# Fitting a helical minibinder to an archaeal glutaredoxin

How does a small helical protein cover a surface that is both charged and oily? This site on a glutaredoxin from Candidatus Lokiarchaeota mixes lysines, arginines and acidic residues with nonpolar side chains and exposed loop backbone. Covering a nonpolar patch is generally favorable, but any polar group that loses its water needs a new partner.

Target sequence: MYEDIDFIEEDGKIATNELTVFALSTCGFCRRGLNFLRENEVKFRYVYVDKIDIEKKSKIKESLKKKFNRRVAFPFLVCNDEKAIVGFVKSDWEEICGL

Starting binder, 92 residues: SEEEAVDEIMVAVSRIQDAIDYVIKKIKDPKEAIRKFRKLKKIARRLKRTTKRELKKAKDSRSRELLEQYYDSFEDALRLMDRLIKELEAAQ

Predicted complex (target, then binder):
Amino acid sequence: MYEDIDFIEEDGKIATNELTVFALSTCGFCRRGLNFLRENEVKFRYVYVDKIDIEKKSKIKESLKKKFNRRVAFPFLVCNDEKAIVGFVKSDWEEICGL
Amino acid sequence: SEEEAVDEIMVAVSRIQDAIDYVIKKIKDPKEAIRKFRKLKKIARRLKRTTKRELKKAKDSRSRELLEQYYDSFEDALRLMDRLIKELEAAQ
């Protein structure tokens, strides 16, 4: 699904789940979500979809919509490739991280 | 319903973000790009007002959290388009 995407890897002591964040570099709440993970020492990877070509972004959005049966808005958090949280909903992000 | 309003605003955020991305990547004529950004700004300002009204009415904490996020997304979009228009005008 994400074979051609160069994710940025961020290490962290909390690695209970495999977390992937799809974000926009121009989005304040995307930055808040990424900083939330950093501040809590959570391991994750991310990509700014506005920094990749439109065709790849479109394929990613369609794949996410199809797999998770969710409309895509950013930040889009994927947990263990099986659960998705749309938007930076702090309580949901805390739960997924075991906080 | 509150949930329907939140969903419609989320879709609107996505459409504005995609439109901006398209203009940046595909519109090569600076004058055409400026025109498109100005049109998108008018739409984003209207949607920001709509989002603020929905936020004032919202009773559910999750809905409020998302609406605040969508309101901020329209502000991000407006700031980005303002910067891009300024850059395009300076290059002419």
């Amino acid at each position: 699904m994400y074979e051609d995407i160069d994710f940025i890897e961020e290490d962290g002591k909390i690695a209970t789940n495999e977390l992937t964040v799809f974000a926009l570099s121009t989005c304040g709440f995307c930055r808040r979500g990424l900083n939330f993970l950093r501040e809590n020492e959570v391991k994750f990877r991310y990509v700014y979809v506005d920094k990749i070509d439109i065709e790849k972004k479109s394929k990613i959005k369609e794949s996410l919509k199809k797999k998770f049966n969710r409309r895509v808005a950013f930040p889009f958090l994927v947990c263990n490739d099986e659960k998705a949280i749309v938007g930076f909903v702090k309580s949901d992000w805390e739960e997924i991280c075991g906080l | 319903s509150e949930e329907e309003a939140v969903d419609e605003i989320m879709v609107a955020v996505s459409r504005i973000q995609d439109a901006i991305d398209y203009v940046i990547k595909k519109i090569k004529d600076p004058k055409e790009a400026i025109r498109k950004f100005r049109k998108l700004k008018k739409i984003a300002r209207r949607l920001k007002r709509t989002t603020k009204r929905e936020l004032k009415k919202a009773k559910d904490s999750r809905s409020r959290e998302l609406l605040e996020q969508y309101y901020d997304s329209f502000e991000d979009a407006l700031r980005l388009m303002d910067r891009l228009i300024k850059e395009l005008e300076a290059a002419q």

All structures here are computed models, and the binding outcomes drawn from them are predictions rather than measurements. Each step makes one or two substitutions in the running best, initially the starting binder, and they carry forward only if the variant comes out ahead.

## Step 1: K25S and E68R

K25S with E68R comes out far behind in the prediction. Binder Lys25 hydrogen-bonds to the backbone of target Asp50 and Ile52 and rests against Ile54; the shorter serine keeps only the Ile54 contact. Binder position 68 merely grazes target Phe29 either way, so the missing hydrogen bonds are the likelier cause.

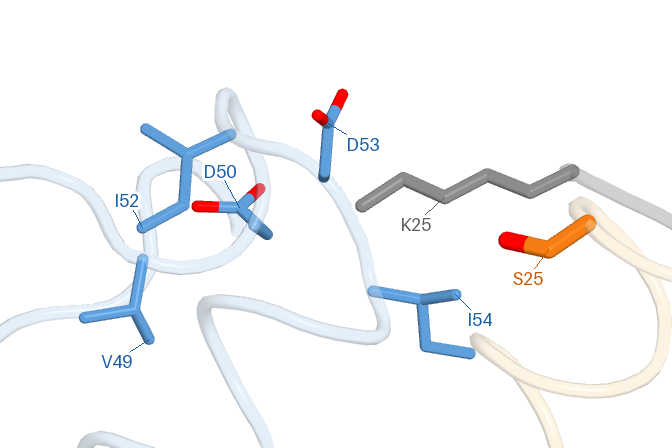
K25S beside target Asp50, Ile52 and Ile54, with the old side chain gray, the new one orange and target residues blue. The close-ups each come from a single predicted structure, whose polar contacts are dashed; the text goes by what most predictions agree on, which may be fewer bonds.

## Step 2: I27E

I27E leaves the prediction essentially unchanged and is not kept. Neither isoleucine nor glutamate makes lasting contact with the target from this binder loop.

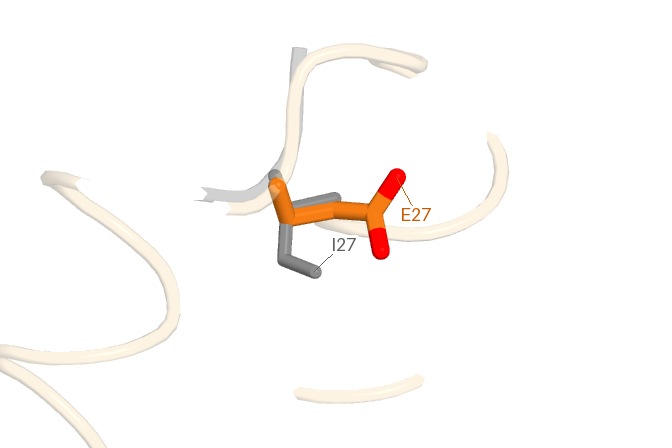
I27E, with no target residue near enough to draw.

## Step 3: D21N and K26H

Together, D21N and K26H bring a large predicted loss. On binder helix 1, Asp21 forms a salt bridge with target Lys57, and Lys26 lies against target Ile54. The variant cannot be placed reliably, so its contacts are unknown. Neutralizing the aspartate plausibly contributes.

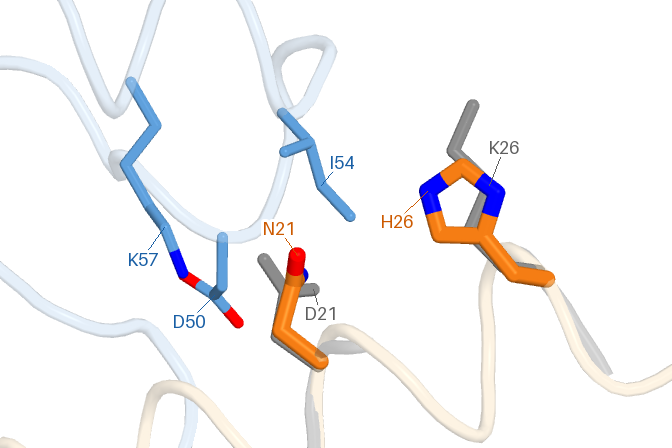
D21N and K26H laid onto the earlier design's pose, near target Asp50, Ile54 and Lys57.

## Step 4: E8N

With E8N, the modelled interface holds level, and the running best stands. Binder Glu8 has no persistent partner, and asparagine only brushes target Arg71, so little seems at stake.

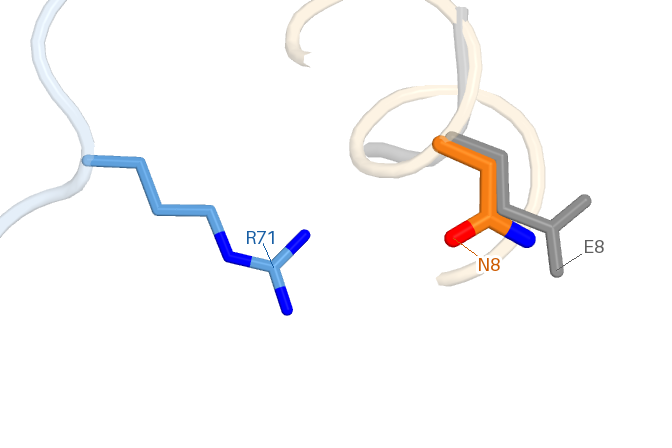
E8N near target Arg71.

## Step 5: V11W and L80S

The modelled interface deteriorates with V11W and L80S. Tryptophan leans on target Arg71 as valine does, but serine scarcely reaches target Thr26, which leucine covers. Elsewhere, binder Glu8 gains a salt bridge to target Arg71, and binder Gln69 loses its packing against target Phe88. Reduced packing may outweigh the new charge pair.

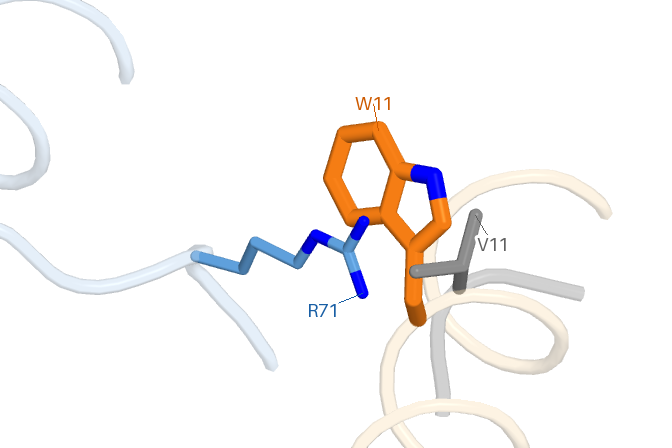
V11W beside target Arg71.

## Step 6: D18F and D76L

D18F and D76L fall far behind in the prediction. Binder Asp18 pairs with target Lys57 and Lys61, while binder Asp76 hydrogen-bonds to the backbone of target Gly28. Nonpolar side chains can do neither job, which may be why no dependable binding arrangement emerges.

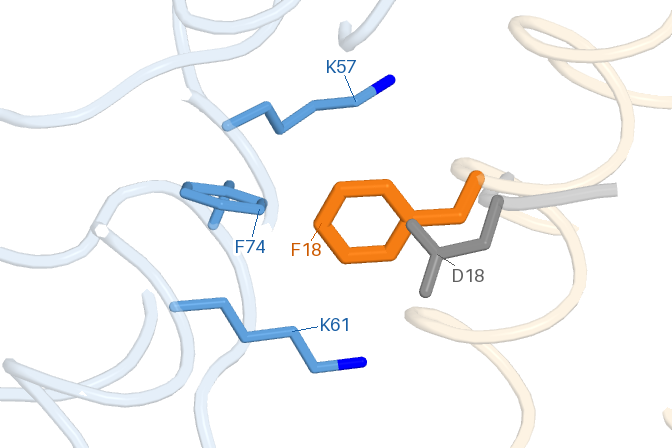
D18F near target Lys57, Lys61 and Phe74.

## Step 7: S14Y and Y22K

S14Y plus Y22K produces a steep predicted loss. Binder Ser14 hydrogen-bonds to the backbone of target Val72, whereas binder Tyr22 only skims target Ile54. The variant's placement is uncertain, but tyrosine may be too bulky where serine approaches the backbone so closely.

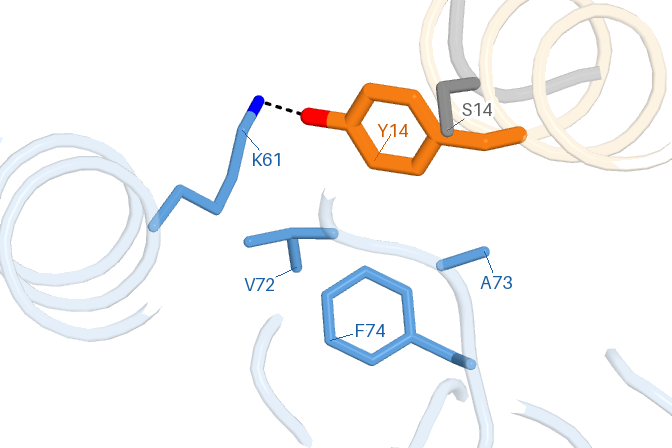
S14Y among target Lys61, Val72, Ala73 and Phe74.

## Step 8: E65G and D76Q

With E65G and D76Q, both on helix 3, the modelled interface deteriorates sharply. Glycine gives up binder Glu65's contact with target Val89 and its hydrogen bond to the target backbone at Lys90. Glutamine loses the bond to target Gly28 and just grazes Thr26. Binder Met10 shifts from target Arg71 to Val86. Losing two backbone anchors probably matters most.

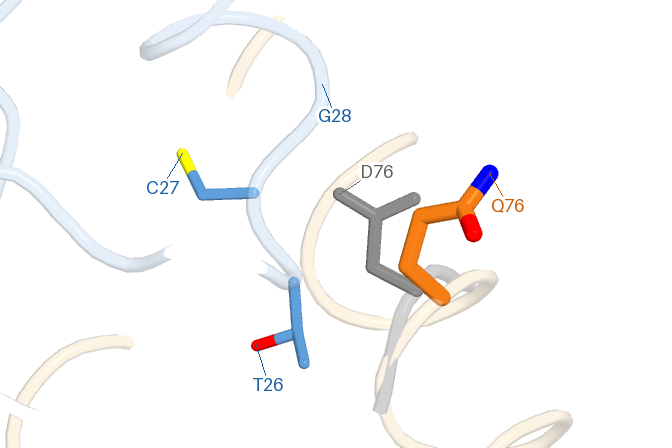
D76Q beside target Thr26, Cys27 and Gly28.

## Step 9: D21E and Q69M

D21E and Q69M give a large predicted loss. Glutamate retains the bridge to target Lys57, while methionine spreads over target Phe29, Gly87, Phe88 and Val89 but lacks glutamine's hydrogen bond to the Phe88 backbone.

New hydrogen bonds appear elsewhere, yet binder Asp18 loses target Lys57 and binder Lys25 loses target Ile52. The longer glutamate may disturb its neighbors, though the paired substitutions leave that open.

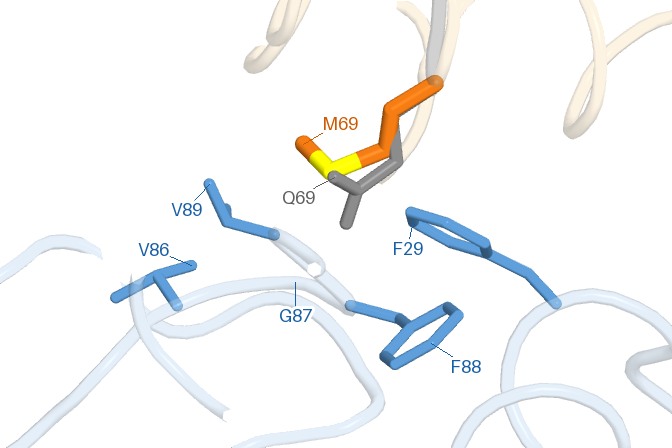
Q69M, with the old binder laid onto the new pose, near target Phe29, Gly87, Phe88 and Val89.

## Step 10: K25Q and D76V

The prediction puts K25Q with D76V far behind. Glutamine still bonds to the target backbone, at Ile52 and Ile54 instead of Asp50 and Ile52. Valine sits against target Thr26 but forfeits the Gly28 hydrogen bond. Each variant so far that replaces binder Asp76 fares badly, suggesting that this bond matters, although each carries a second substitution.

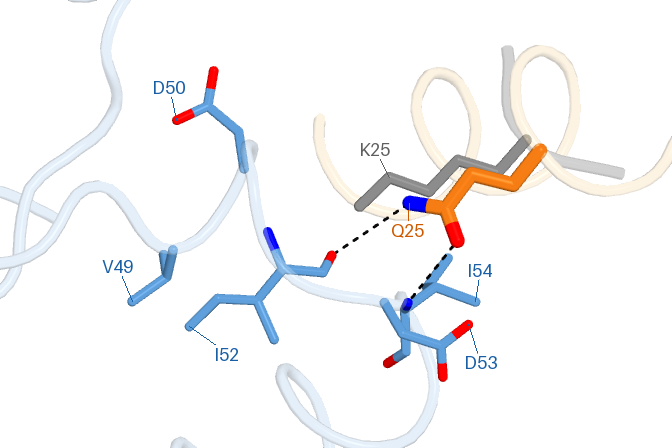
K25Q near target Asp50, Ile52, Asp53 and Ile54.

## Step 11: D18Q and Q69W

Combining D18Q and Q69W causes a heavy predicted loss. Glutamine removes the charge facing target Lys57 and Lys61, and tryptophan may crowd target Phe29 and Phe88. The model yields no trustworthy complex against which to check either explanation.

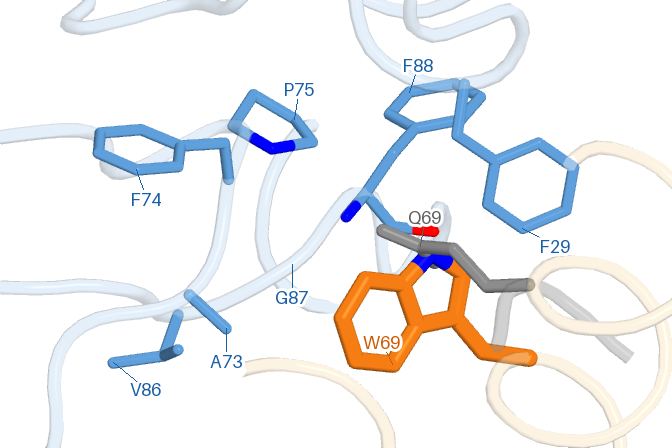
Q69W among target Phe29, Phe74, Pro75 and Phe88.

## Step 12: E68I

E68I comes out ahead in the prediction and becomes the running best. Where binder Glu68 hardly meets target Phe29, isoleucine settles against the ring. This lone substitution earns the credit, probably because a hydrocarbon suits the aromatic surface better than a charged group does.

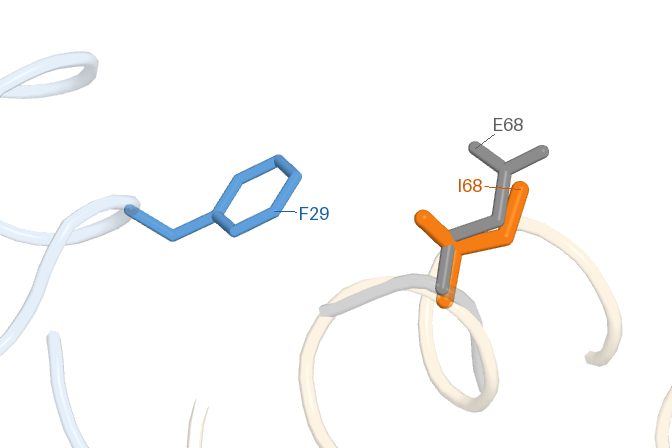
E68I beside target Phe29.

## Step 13: D7R and D21F

Adding D7R and D21F makes the modelled interface deteriorate badly. Binder Asp7's salt bridge with target Arg71 disappears, and the like-charged arginine finds no stable contact. Phenylalanine lies against target Asp50, Ile54 and Lys57 but cannot form the Lys57 salt bridge, while binder Lys25 loses both backbone bonds. Extra packing apparently cannot replace these polar links.

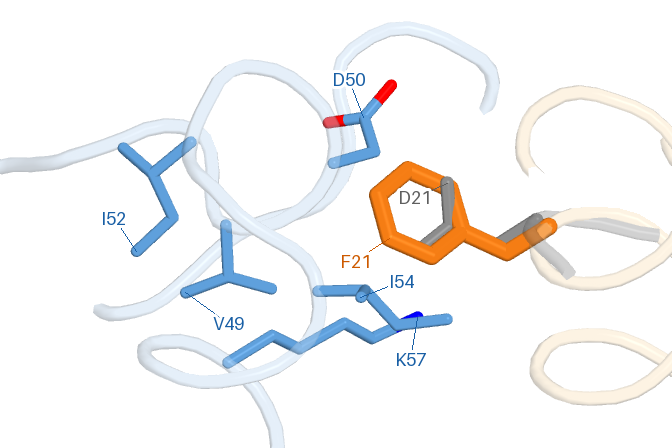
D21F near target Asp50, Ile54 and Lys57.

## Step 14: D72S and L80K

D72S with L80K comes out behind in the prediction. Serine keeps the contact with target Phe29, and lysine keeps target Thr26 while adding a salt bridge to target Asp50. Binder Ser14 switches its hydrogen bond from the target's Val72 backbone to Lys61. These contacts do not clearly explain the loss.

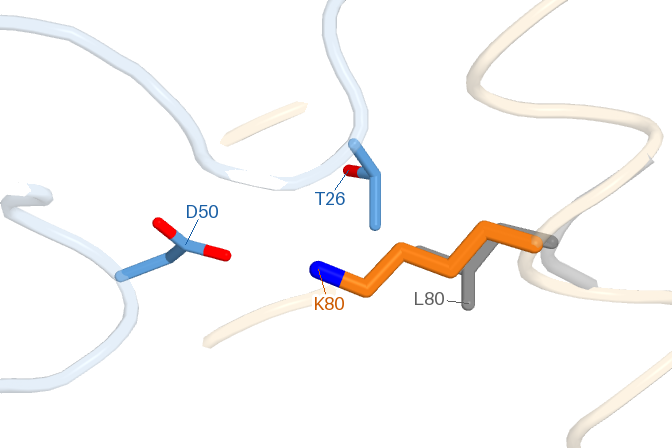
L80K near target Thr26 and Asp50.

## Step 15: D72E

D72E alone is a predicted loss. The longer acid stays against target Phe29 and gains a salt bridge with target Arg32, so the contacts offer no obvious reason. An added charge pair does not guarantee improvement.

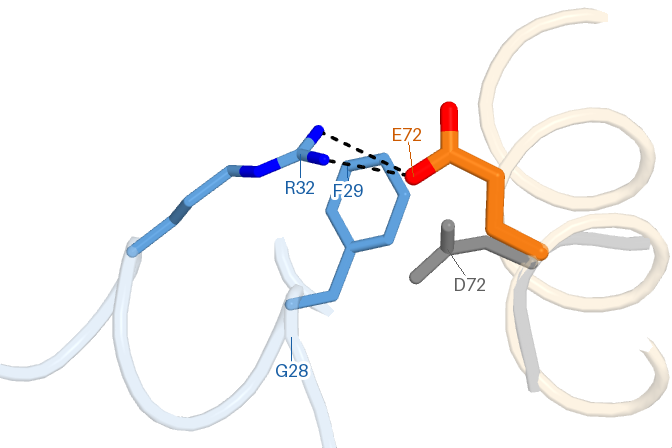
D72E beside target Gly28, Phe29 and Arg32.

## Step 16: R62K and Q69N

The modelled interface improves with R62K and Q69N, and both carry forward. Lysine preserves the salt bridge to target Asp92 and adds contact with Val89. Asparagine stays on target Phe29 but leaves Phe88 and hydrogen-bonds to target Arg32.

Binder Leu66 and Tyr70 now meet target Phe29 as binder Asp72 withdraws, and binder Met10 reaches target Val86. More nonpolar surroundings for the Phe29 ring may explain the gain, though neither substitution is tested alone.

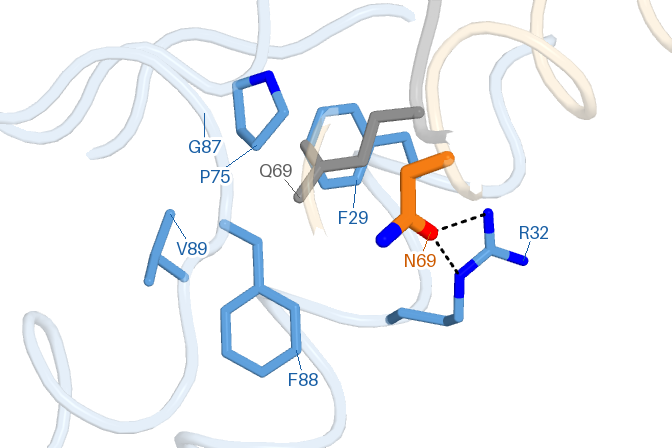
Q69N among target Phe29, Arg32, Phe88 and Val89.

## Step 17: M10A and N69G

M10A and N69G deliver a predicted gain and are kept. Alanine gives up methionine's packing against target Arg71, Ala73 and Val86, only brushing Ala73. Glycine likewise has only glancing contact with target Phe29 and Arg32.

Meanwhile, binder Ser14 adds a hydrogen bond to target Lys61, binder Lys62 rests against target Asp92, and binder Leu66 reaches target Gly87. Smaller side chains may let the helices seat more closely, but their separate contributions are unknown.

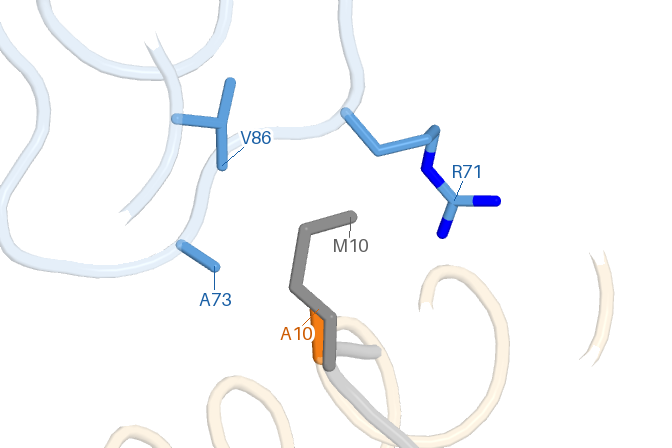
M10A near target Arg71, Ala73 and Val86.

## The overall best design

The step 17 design carries M10A, R62K, E68I and Q69G relative to the start. It comes out far ahead of the starting binder in the prediction, with a confidently modelled interface.

Final sequence: SEEEAVDEIAVAVSRIQDAIDYVIKKIKDPKEAIRKFRKLKKIARRLKRTTKRELKKAKDSKSRELLIGYYDSFEDALRLMDRLIKELEAAQ

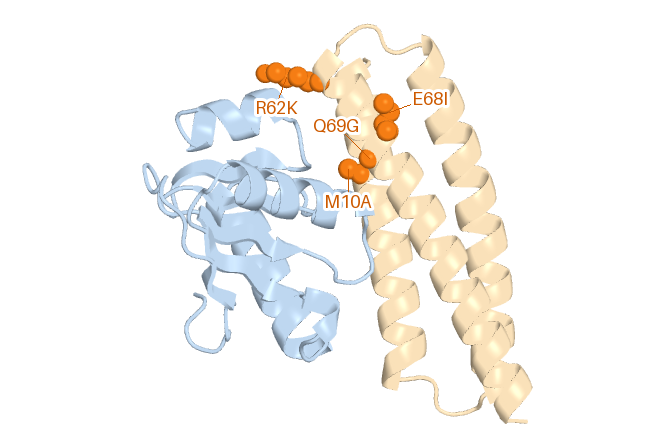
The final complex, with the target pale blue, the binder pale orange and side chains that differ from the start as orange spheres.

## What this target wants from a binder

On binder helix 1, the predictions favor matched polar groups: aspartates at 18 and 21 facing target Lys57, with Asp18 also reaching target Lys61; a small hydrogen-bonding serine at 14; and lysine at 25 for the target backbone at Asp50 and Ile52. Binder Lys26 adds a salt bridge to target Glu55.

On helix 3, they favor nonpolar cover for target Phe29, supplied by binder Leu66 and Tyr70. Isoleucine at 68 helps when introduced, although it is not among the final design's steady contacts. Binder Glu65 and Asp76 anchor the target backbone, binder Lys62 pairs with target Asp92, and binder Leu80 covers target Thr26. Small residues at binder positions 10 and 69 are favored in combination.

The predictions argue against bulk at binder positions 14 and 69, lengthening Asp72, and trading salt-bridging or backbone-anchoring aspartates for nonpolar side chains. Most of this evidence comes from paired substitutions, so the overall pattern is firmer than the verdict on any single position.